The target is UPF0235 protein RMSM_04168 from Planctomycetota.

Target sequence: MIGIKQHGDHCTIDVHVTPKAKQASIGGCHDSALRVSVTAPADKGKANKAVEKSIATIFGVAKSNVEVVRGSTSRRKTVAIAGVSEAEVRKRLDPLLCDDAGR

Starting nanobody, numbered sequentially rather than by an antibody scheme: QWQLVESGGGLVQAGGSLRLSCTASGFSISNSYSGWYRQTAGNEREWVAFIASDGYTSYADSVKGRFTISRDNAKNTVYLQMNSLKPEDTAVYYCATTPRARRVYRFYWGQGTPVTVSS

Structure prediction before any mutation:
């Protein structure tokens, strides 16, 4: 189960990032993190920017409201999301999460 | 086969209105998240408006009170009503949608429709 943590006016979620994917996507889980695939390469923060943009898109917030706050050089990252309530984050993520491991 | 086609752009005087349309084919927008973005030369795309599958909407601060996003599921179309237009709203406007196949959302973008607001 993906953990969503409320930190005052923002939430954080854990993601597992696949860089250099053929198509950008969000969905499924890996080791209790939301799977995020981006077309950007891993280096020089390009993947982090792509992850932030993809997350902002599905939550309907400005890109500046989304930030990778942990794991900037790791495939497993923690992403902060502001400008949307914890309840709305949970509602948006529920259909993306796998009920079975590895799906 | 999955396509988004934007329309409704053009030239309009400041204070005027335009209605943009984004029609999807190959998938249903009723279970998609949709949004409008805009881009000026030399800049990154800027988020404008969002509508979730359940009808929740949100807007960038720069357009709140002037722009309204809406959806017509029967026509498989997302709209952006743009009122009280300003020269600063001049941009190419892009529709984006995120349909879900199984548990995975993918991102689709239209080709863009240019909007010019003259003084």
């Amino acid at each position: 189960m993906i953990g969503i943590k409320q930190h005052g006016d923002h939430c954080t979620i854990d993601v597992h990032v696949t860089p250099k994917a053929k198509q950008a996507s969000i969905g499924g889980c890996h080791d209790s993190a939301l799977r995020v695939s981006v077309t950007a390469p891993a280096d020089k923060g390009k993947a982090n920017k792509a992850v932030e943009k993809s997350i902002a898109t599905i939550f309907g917030v400005a890109k500046s409201n989304v930030e990778v706050v942990r794991g900037s050089t790791s495939r497993r990252k923690t992403v902060a999301i502001a400008g949307v309530s914890e309840a709305e984050v949970r509602k948006r993520l529920d259909p993306l999460l796998c009920d079975d491991a590895g799906r | 086969q999955w396509q988004l086609v934007e329309s409704g752009g053009g030239l309009v005087q400041a204070g005027g209105s335009l209605r943009l349309s984004c029609t999807a084919s190959g998938f249903s927008i009723s279970n998609s998240y949709s949004g409008w973005y805009r881009q000026t030369a030399g800049n990154e795309r800027e988020w404008v408006a969002f509508i979730a599958s359940d009808g929740y909407t949100s807007y960038a601060d720069s357009v709140k009170g002037r722009f309204t996003i809406s959806r017509d599921n029967a026509k498989n179309t997302v709209y952006l009503q743009m009122n009280s237009l300003k020269p600063e709203d001049t941009a190419v406007y892009y529709c984006a949608t995120t349909p879900r196949a199984r548990r995975v959302y993918r991102f689709y973008w239209g080709q863009g429709t240019p909007v010019t607001v003259s003084s």

Every structure and binding outcome here comes from computational prediction, and none has been measured.

## Position 52

What happens when the binder swaps A to D at position 52, in CDR2?

The candidate is predicted to bind worse, so the starting design remains the baseline. A52 only grazes target R92, whereas D52 forms a salt bridge with it. The new pairing may not repay the cost of stripping water from the charge.

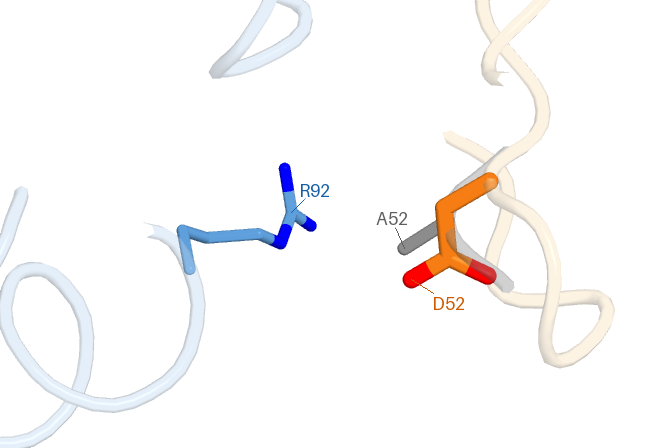
A to D at position 52, with the old side chain gray, the new one orange and target R92 blue. Only one of the repeated predictions is pictured each time, with dashes for its possible hydrogen bonds; some don't hold up in repeat predictions, and the text doesn't count them.

## Position 106

How does R to Y at position 106, in CDR3, fare?

It is predicted to bind better and becomes the baseline. R106 rests against target Q23, while Y106 reaches both Q23 and S25. A flat ring probably covers this loop-to-strand stretch better than a flexible, charged chain.

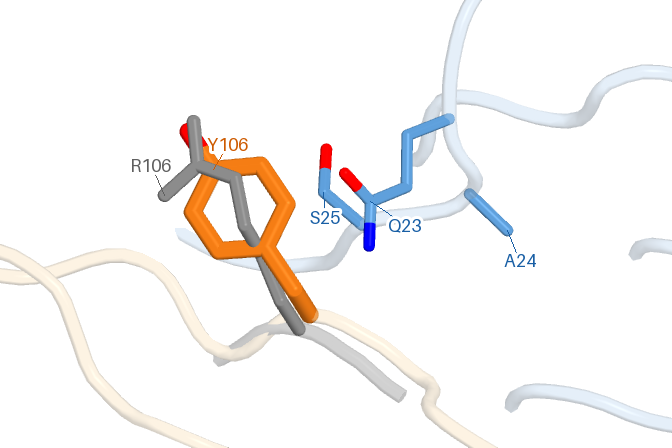
R to Y at position 106, beside target Q23, A24 and S25.

## Position 98

What about T to V at position 98, in CDR3?

Predicted binding is about the same, and the swap is not kept. T98 brushes target I58, and V98 brushes T57 too. Binder F107 and Y108 gain contacts with target Q23, while binder Y33 loses its packing against target R92.

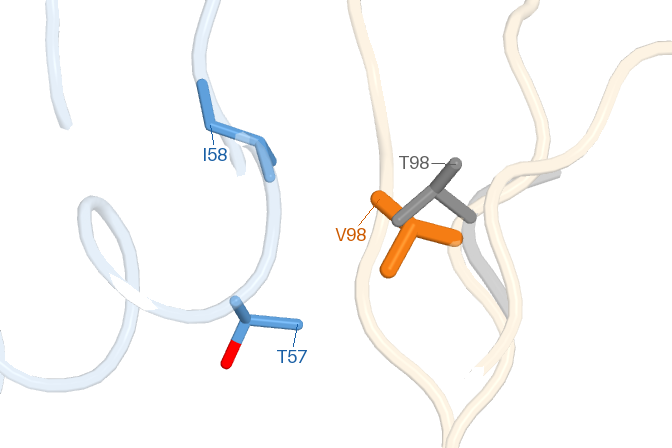
T to V at position 98, near target T57 and I58.

## Positions 58 and 106

What comes of pairing S to F at position 58, in CDR2, with Y to F at position 106?

This candidate is predicted to bind far worse. In the baseline, S58 hydrogen-bonds to the backbone of target G60, and Y106 lies against target Q23 and S25. The altered binder cannot be placed reliably. Crowding near G60 is plausible, but neither swap is tested alone.

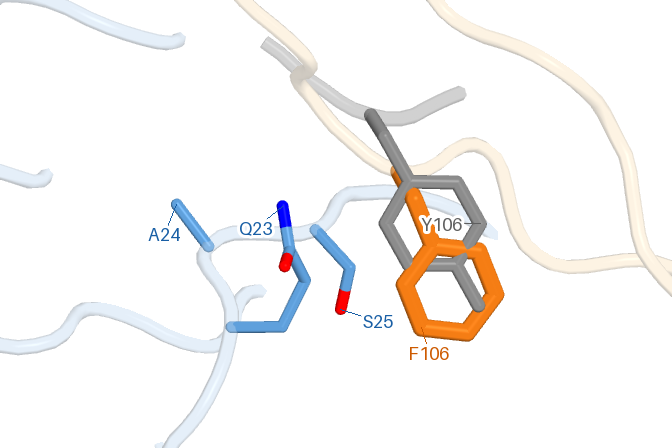
Y to F at position 106, with target Q23, A24 and S25.

## Position 107

What does F to S at position 107, in CDR3, do?

The binder is predicted to bind far worse. F107 sits between target A24, S25 and I26 and the helix residues S54, T57 and I58, with a backbone hydrogen bond to A24. With serine, no dependable binding arrangement emerges, suggesting that the large hydrophobic ring is an anchor.

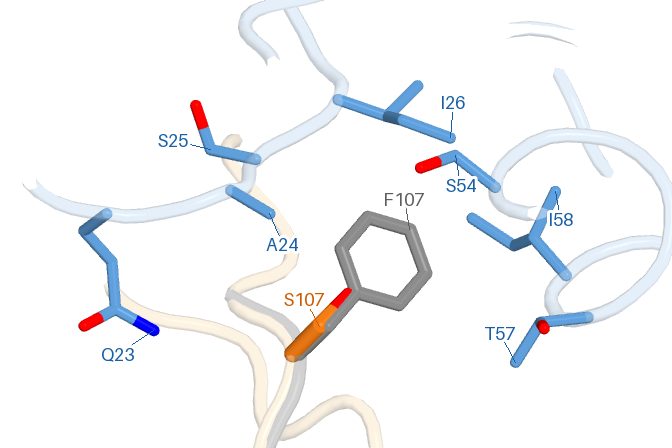
F to S at position 107, among target Q23 to I26, S54, T57 and I58.

## Positions 56 and 107

And Y to R at position 56, in CDR2, together with F to N at position 107?

The pair is predicted to bind far worse, with no trustworthy placement on the target. Baseline Y56 only skims target E88 and R92, whereas F107 is extensively packed. Losing that ring is the likelier cause, given the serine result, though the arginine could contribute.

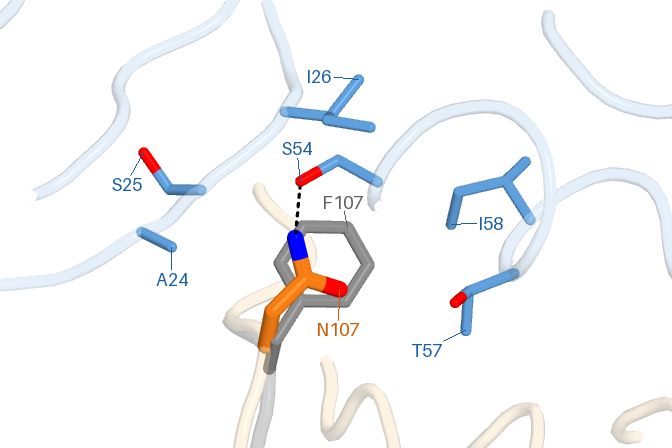
F to N at position 107, among target A24 to I26, S54, T57 and I58.

## Valine at 106

Where does Y to V at position 106 lead?

To a candidate predicted to bind worse. V106 keeps tyrosine's contact with target Q23 but loses S25, perhaps because it is too short to span both. A new backbone hydrogen bond from binder F107 to Q23 apparently does not compensate.

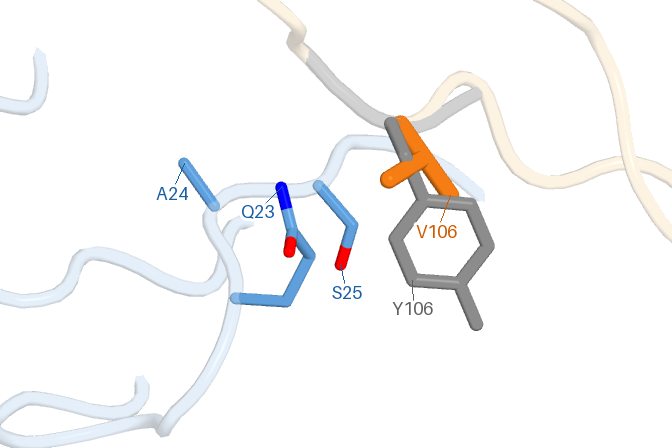
Y to V at position 106, beside target Q23, A24 and S25.

## Alanine at 106

How about Y to A at position 106?

This too is predicted to bind worse, so Y106 stays. Alanine makes only glancing contact with target Q23, A24 and S25, supporting the idea that this surface favors a broad side chain.

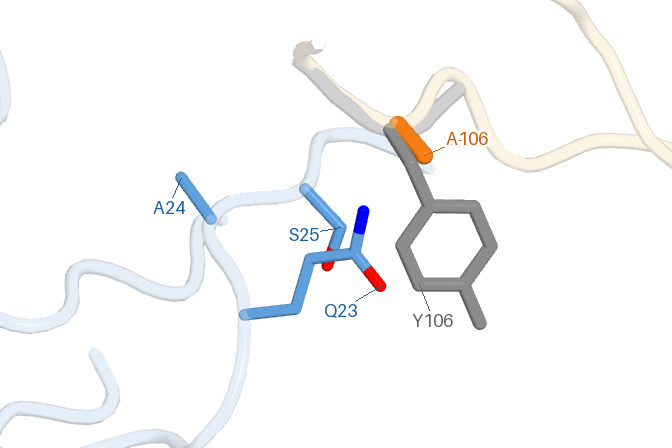
Y to A at position 106, beside target Q23, A24 and S25.

## Position 58

What is the effect of S to T at position 58?

The candidate is predicted to bind about as well as the baseline, which keeps serine. Both residues hydrogen-bond to the backbone of target G60, and threonine's extra methyl group seems to add little.

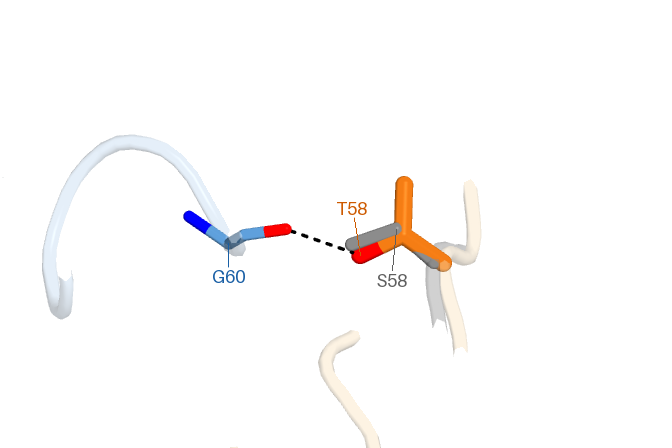
S to T at position 58, next to target G60.

## Position 50

How does the binder respond to F to I at position 50, in CDR2?

It is predicted to bind far worse. F50 lies across target I58, F59 and G60 at the end of a helix, while I50 contacts T57 and I58. Binder Y37 and F107 gain contacts with target T57 and Q23 respectively, but the ring's coverage of the helix end appears to matter more.

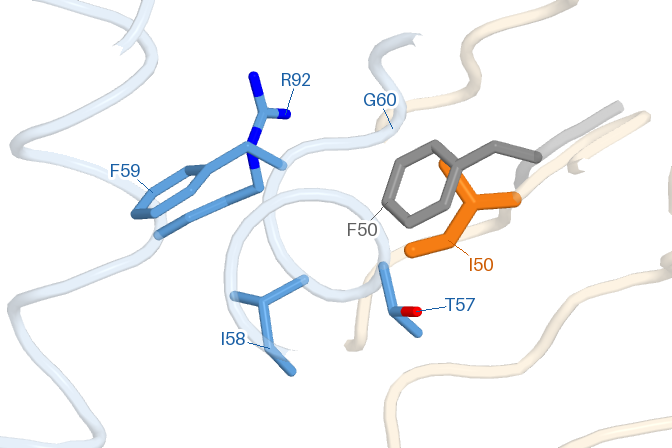
F to I at position 50, with target T57 to G60 and R92.

## Position 105

What follows from Y to F at position 105, in CDR3?

Predicted to bind better, this candidate becomes the baseline, carrying Y106 with it. Both rings rest on target L96, and the backbone hydrogen bond with target I26 persists. Binder R103 also gains packing against target C98. Dropping the hydroxyl may suit the nonpolar leucine, though the unchanged contacts at 105 leave the reason open.

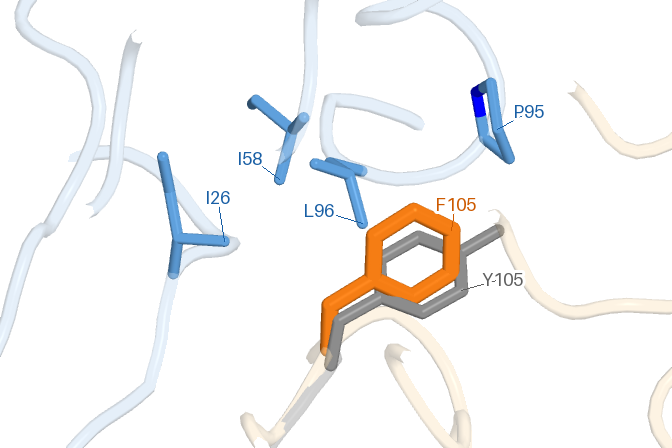
Y to F at position 105, with target I26, I58, P95 and L96.

## Position 56

What if the swap is Y to N at position 56?

The candidate is predicted to bind worse. In this baseline Y56 leans on target E88 and R92, whereas N56 holds no lasting contact, probably for lack of reach. Binder R103 also loses its packing against target C98.

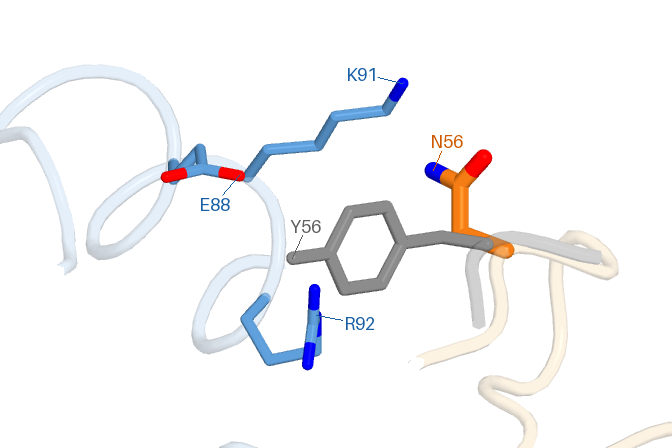
Y to N at position 56, near target E88, K91 and R92.

## Position 58 again

How does S to T at position 58 fare with F105 in place?

Again predicted binding is essentially unchanged, and serine stays. The hydrogen bond to the target's G60 backbone survives, and binder F105 adds packing against target I26 without evident benefit.

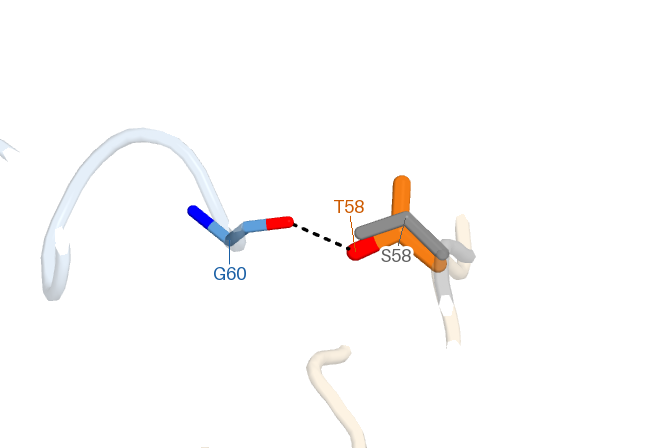
S to T at position 58, with target G60.

## Position 104

What does V to I at position 104, in CDR3, bring?

It is predicted to bind about the same, so valine remains. Either side chain sits against target G27. Elsewhere, binder F105 replaces binder R100 against target P95, and binder F107 gains a backbone hydrogen bond with target A24.

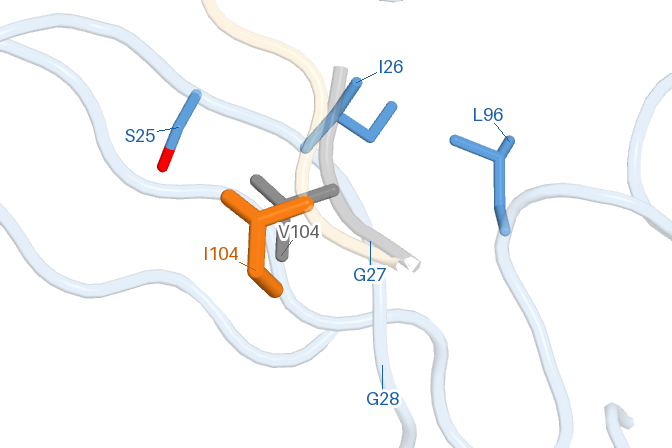
V to I at position 104, with target S25 to G28 and L96.

## Position 103

What happens with R to L at position 103 of the binder, in CDR3?

The result is predicted to bind worse. Arginine lies along target L96 and C98 and hydrogen-bonds to the C98 backbone, while leucine keeps only the C98 packing. Among other shifts, binder V104 loses contact with target G27. Arginine's length and polar tip may both be useful here.

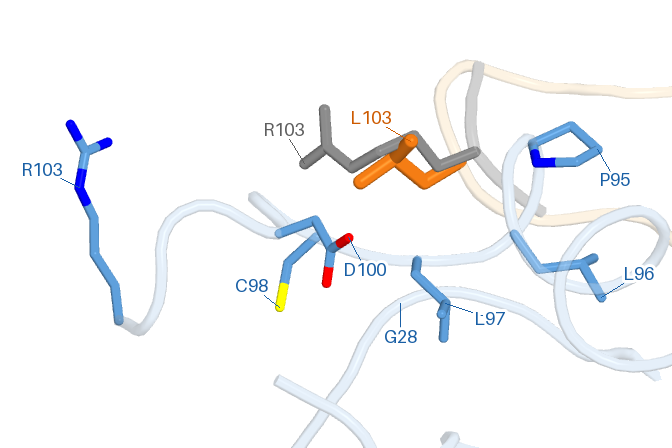
R to L at binder position 103, with target residues including G28, L96 and C98.

## Positions 31 and 53

What about N to G at position 31, in CDR1, plus S to W at position 53, in CDR2?

Together they are predicted to bind better, and both enter the baseline. Neither N31 nor G31 makes steady target contact, nor does S53, but W53 stacks against target P95 and hydrogen-bonds to the K91 backbone.

Binder Y33, F105 and F107 gain contacts with target L96, P95 and A24 respectively, while binder R100 and V104 let go of target P95 and G27. Tryptophan's reach to the helix is an appealing explanation, but glycine could reshape CDR1, and their effects cannot be separated.

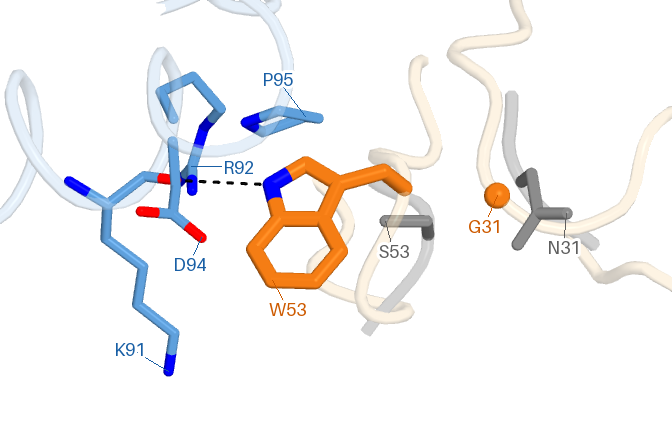
S to W at position 53 and N to G at position 31, with target K91, R92, D94 and P95.

## Position 33

How does Y to W at position 33, in CDR1, turn out?

It is predicted to bind worse, so tyrosine stays. Both rings touch target I58, P95 and L96, but the hydrogen bond moves from the target's R92 backbone to that of I58. Binder W53 picks up a bond to the R92 backbone, and binder R103 loses its packing against L96. The larger ring may unsettle its neighbors.

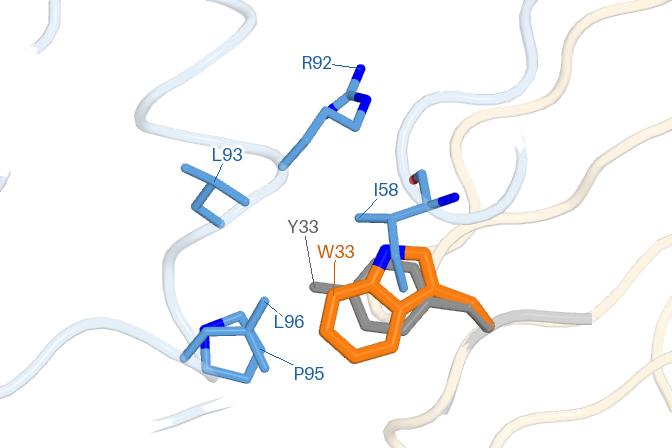
Y to W at position 33, with target I58, R92, L93, P95 and L96.

## The resulting design

The best design combines N to G at position 31, S to W at position 53, Y to F at position 105 and R to Y at position 106. It is predicted to bind far better than the start, with a confidently modelled interface.

Final sequence: QWQLVESGGGLVQAGGSLRLSCTASGFSISGSYSGWYRQTAGNEREWVAFIAWDGYTSYADSVKGRFTISRDNAKNTVYLQMNSLKPEDTAVYYCATTPRARRVFYFYWGQGTPVTVSS

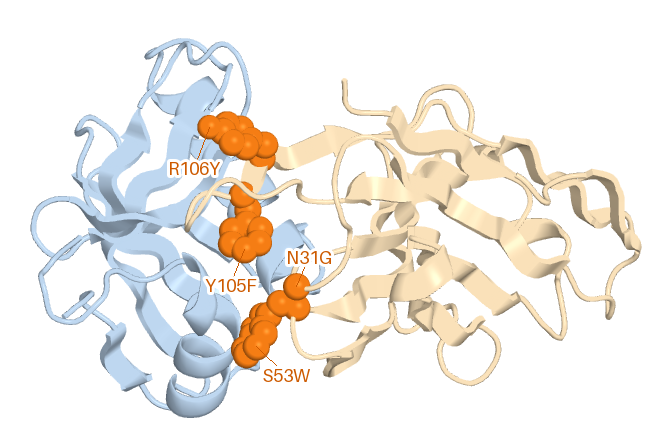
The final complex, with the target pale blue, the binder pale orange and the changed side chains as orange spheres.

What does this target want from a binder?

The predictions favor aromatic rings above all: F107 between the target's strand and helix, and F50 across that helix's end. They also favor phenylalanine at 105 against target L96, and tyrosine at 106 over target Q23 and S25. Along the target's K91 to L96 helix, they prefer binder Y33 and Y56, plus W53, tested only alongside G31.

Polar contacts complete the modelled interface. Binder position 58 accepts serine or threonine, and 103 does better with arginine than leucine. Binder Y37, W47 and D54 also touch the target, but are never varied.

The predictions argue against replacing the rings at 50, 56, 106 or 107 with smaller nonaromatic side chains, enlarging 33 to tryptophan, or placing aspartate at 52, even though it forms a salt bridge.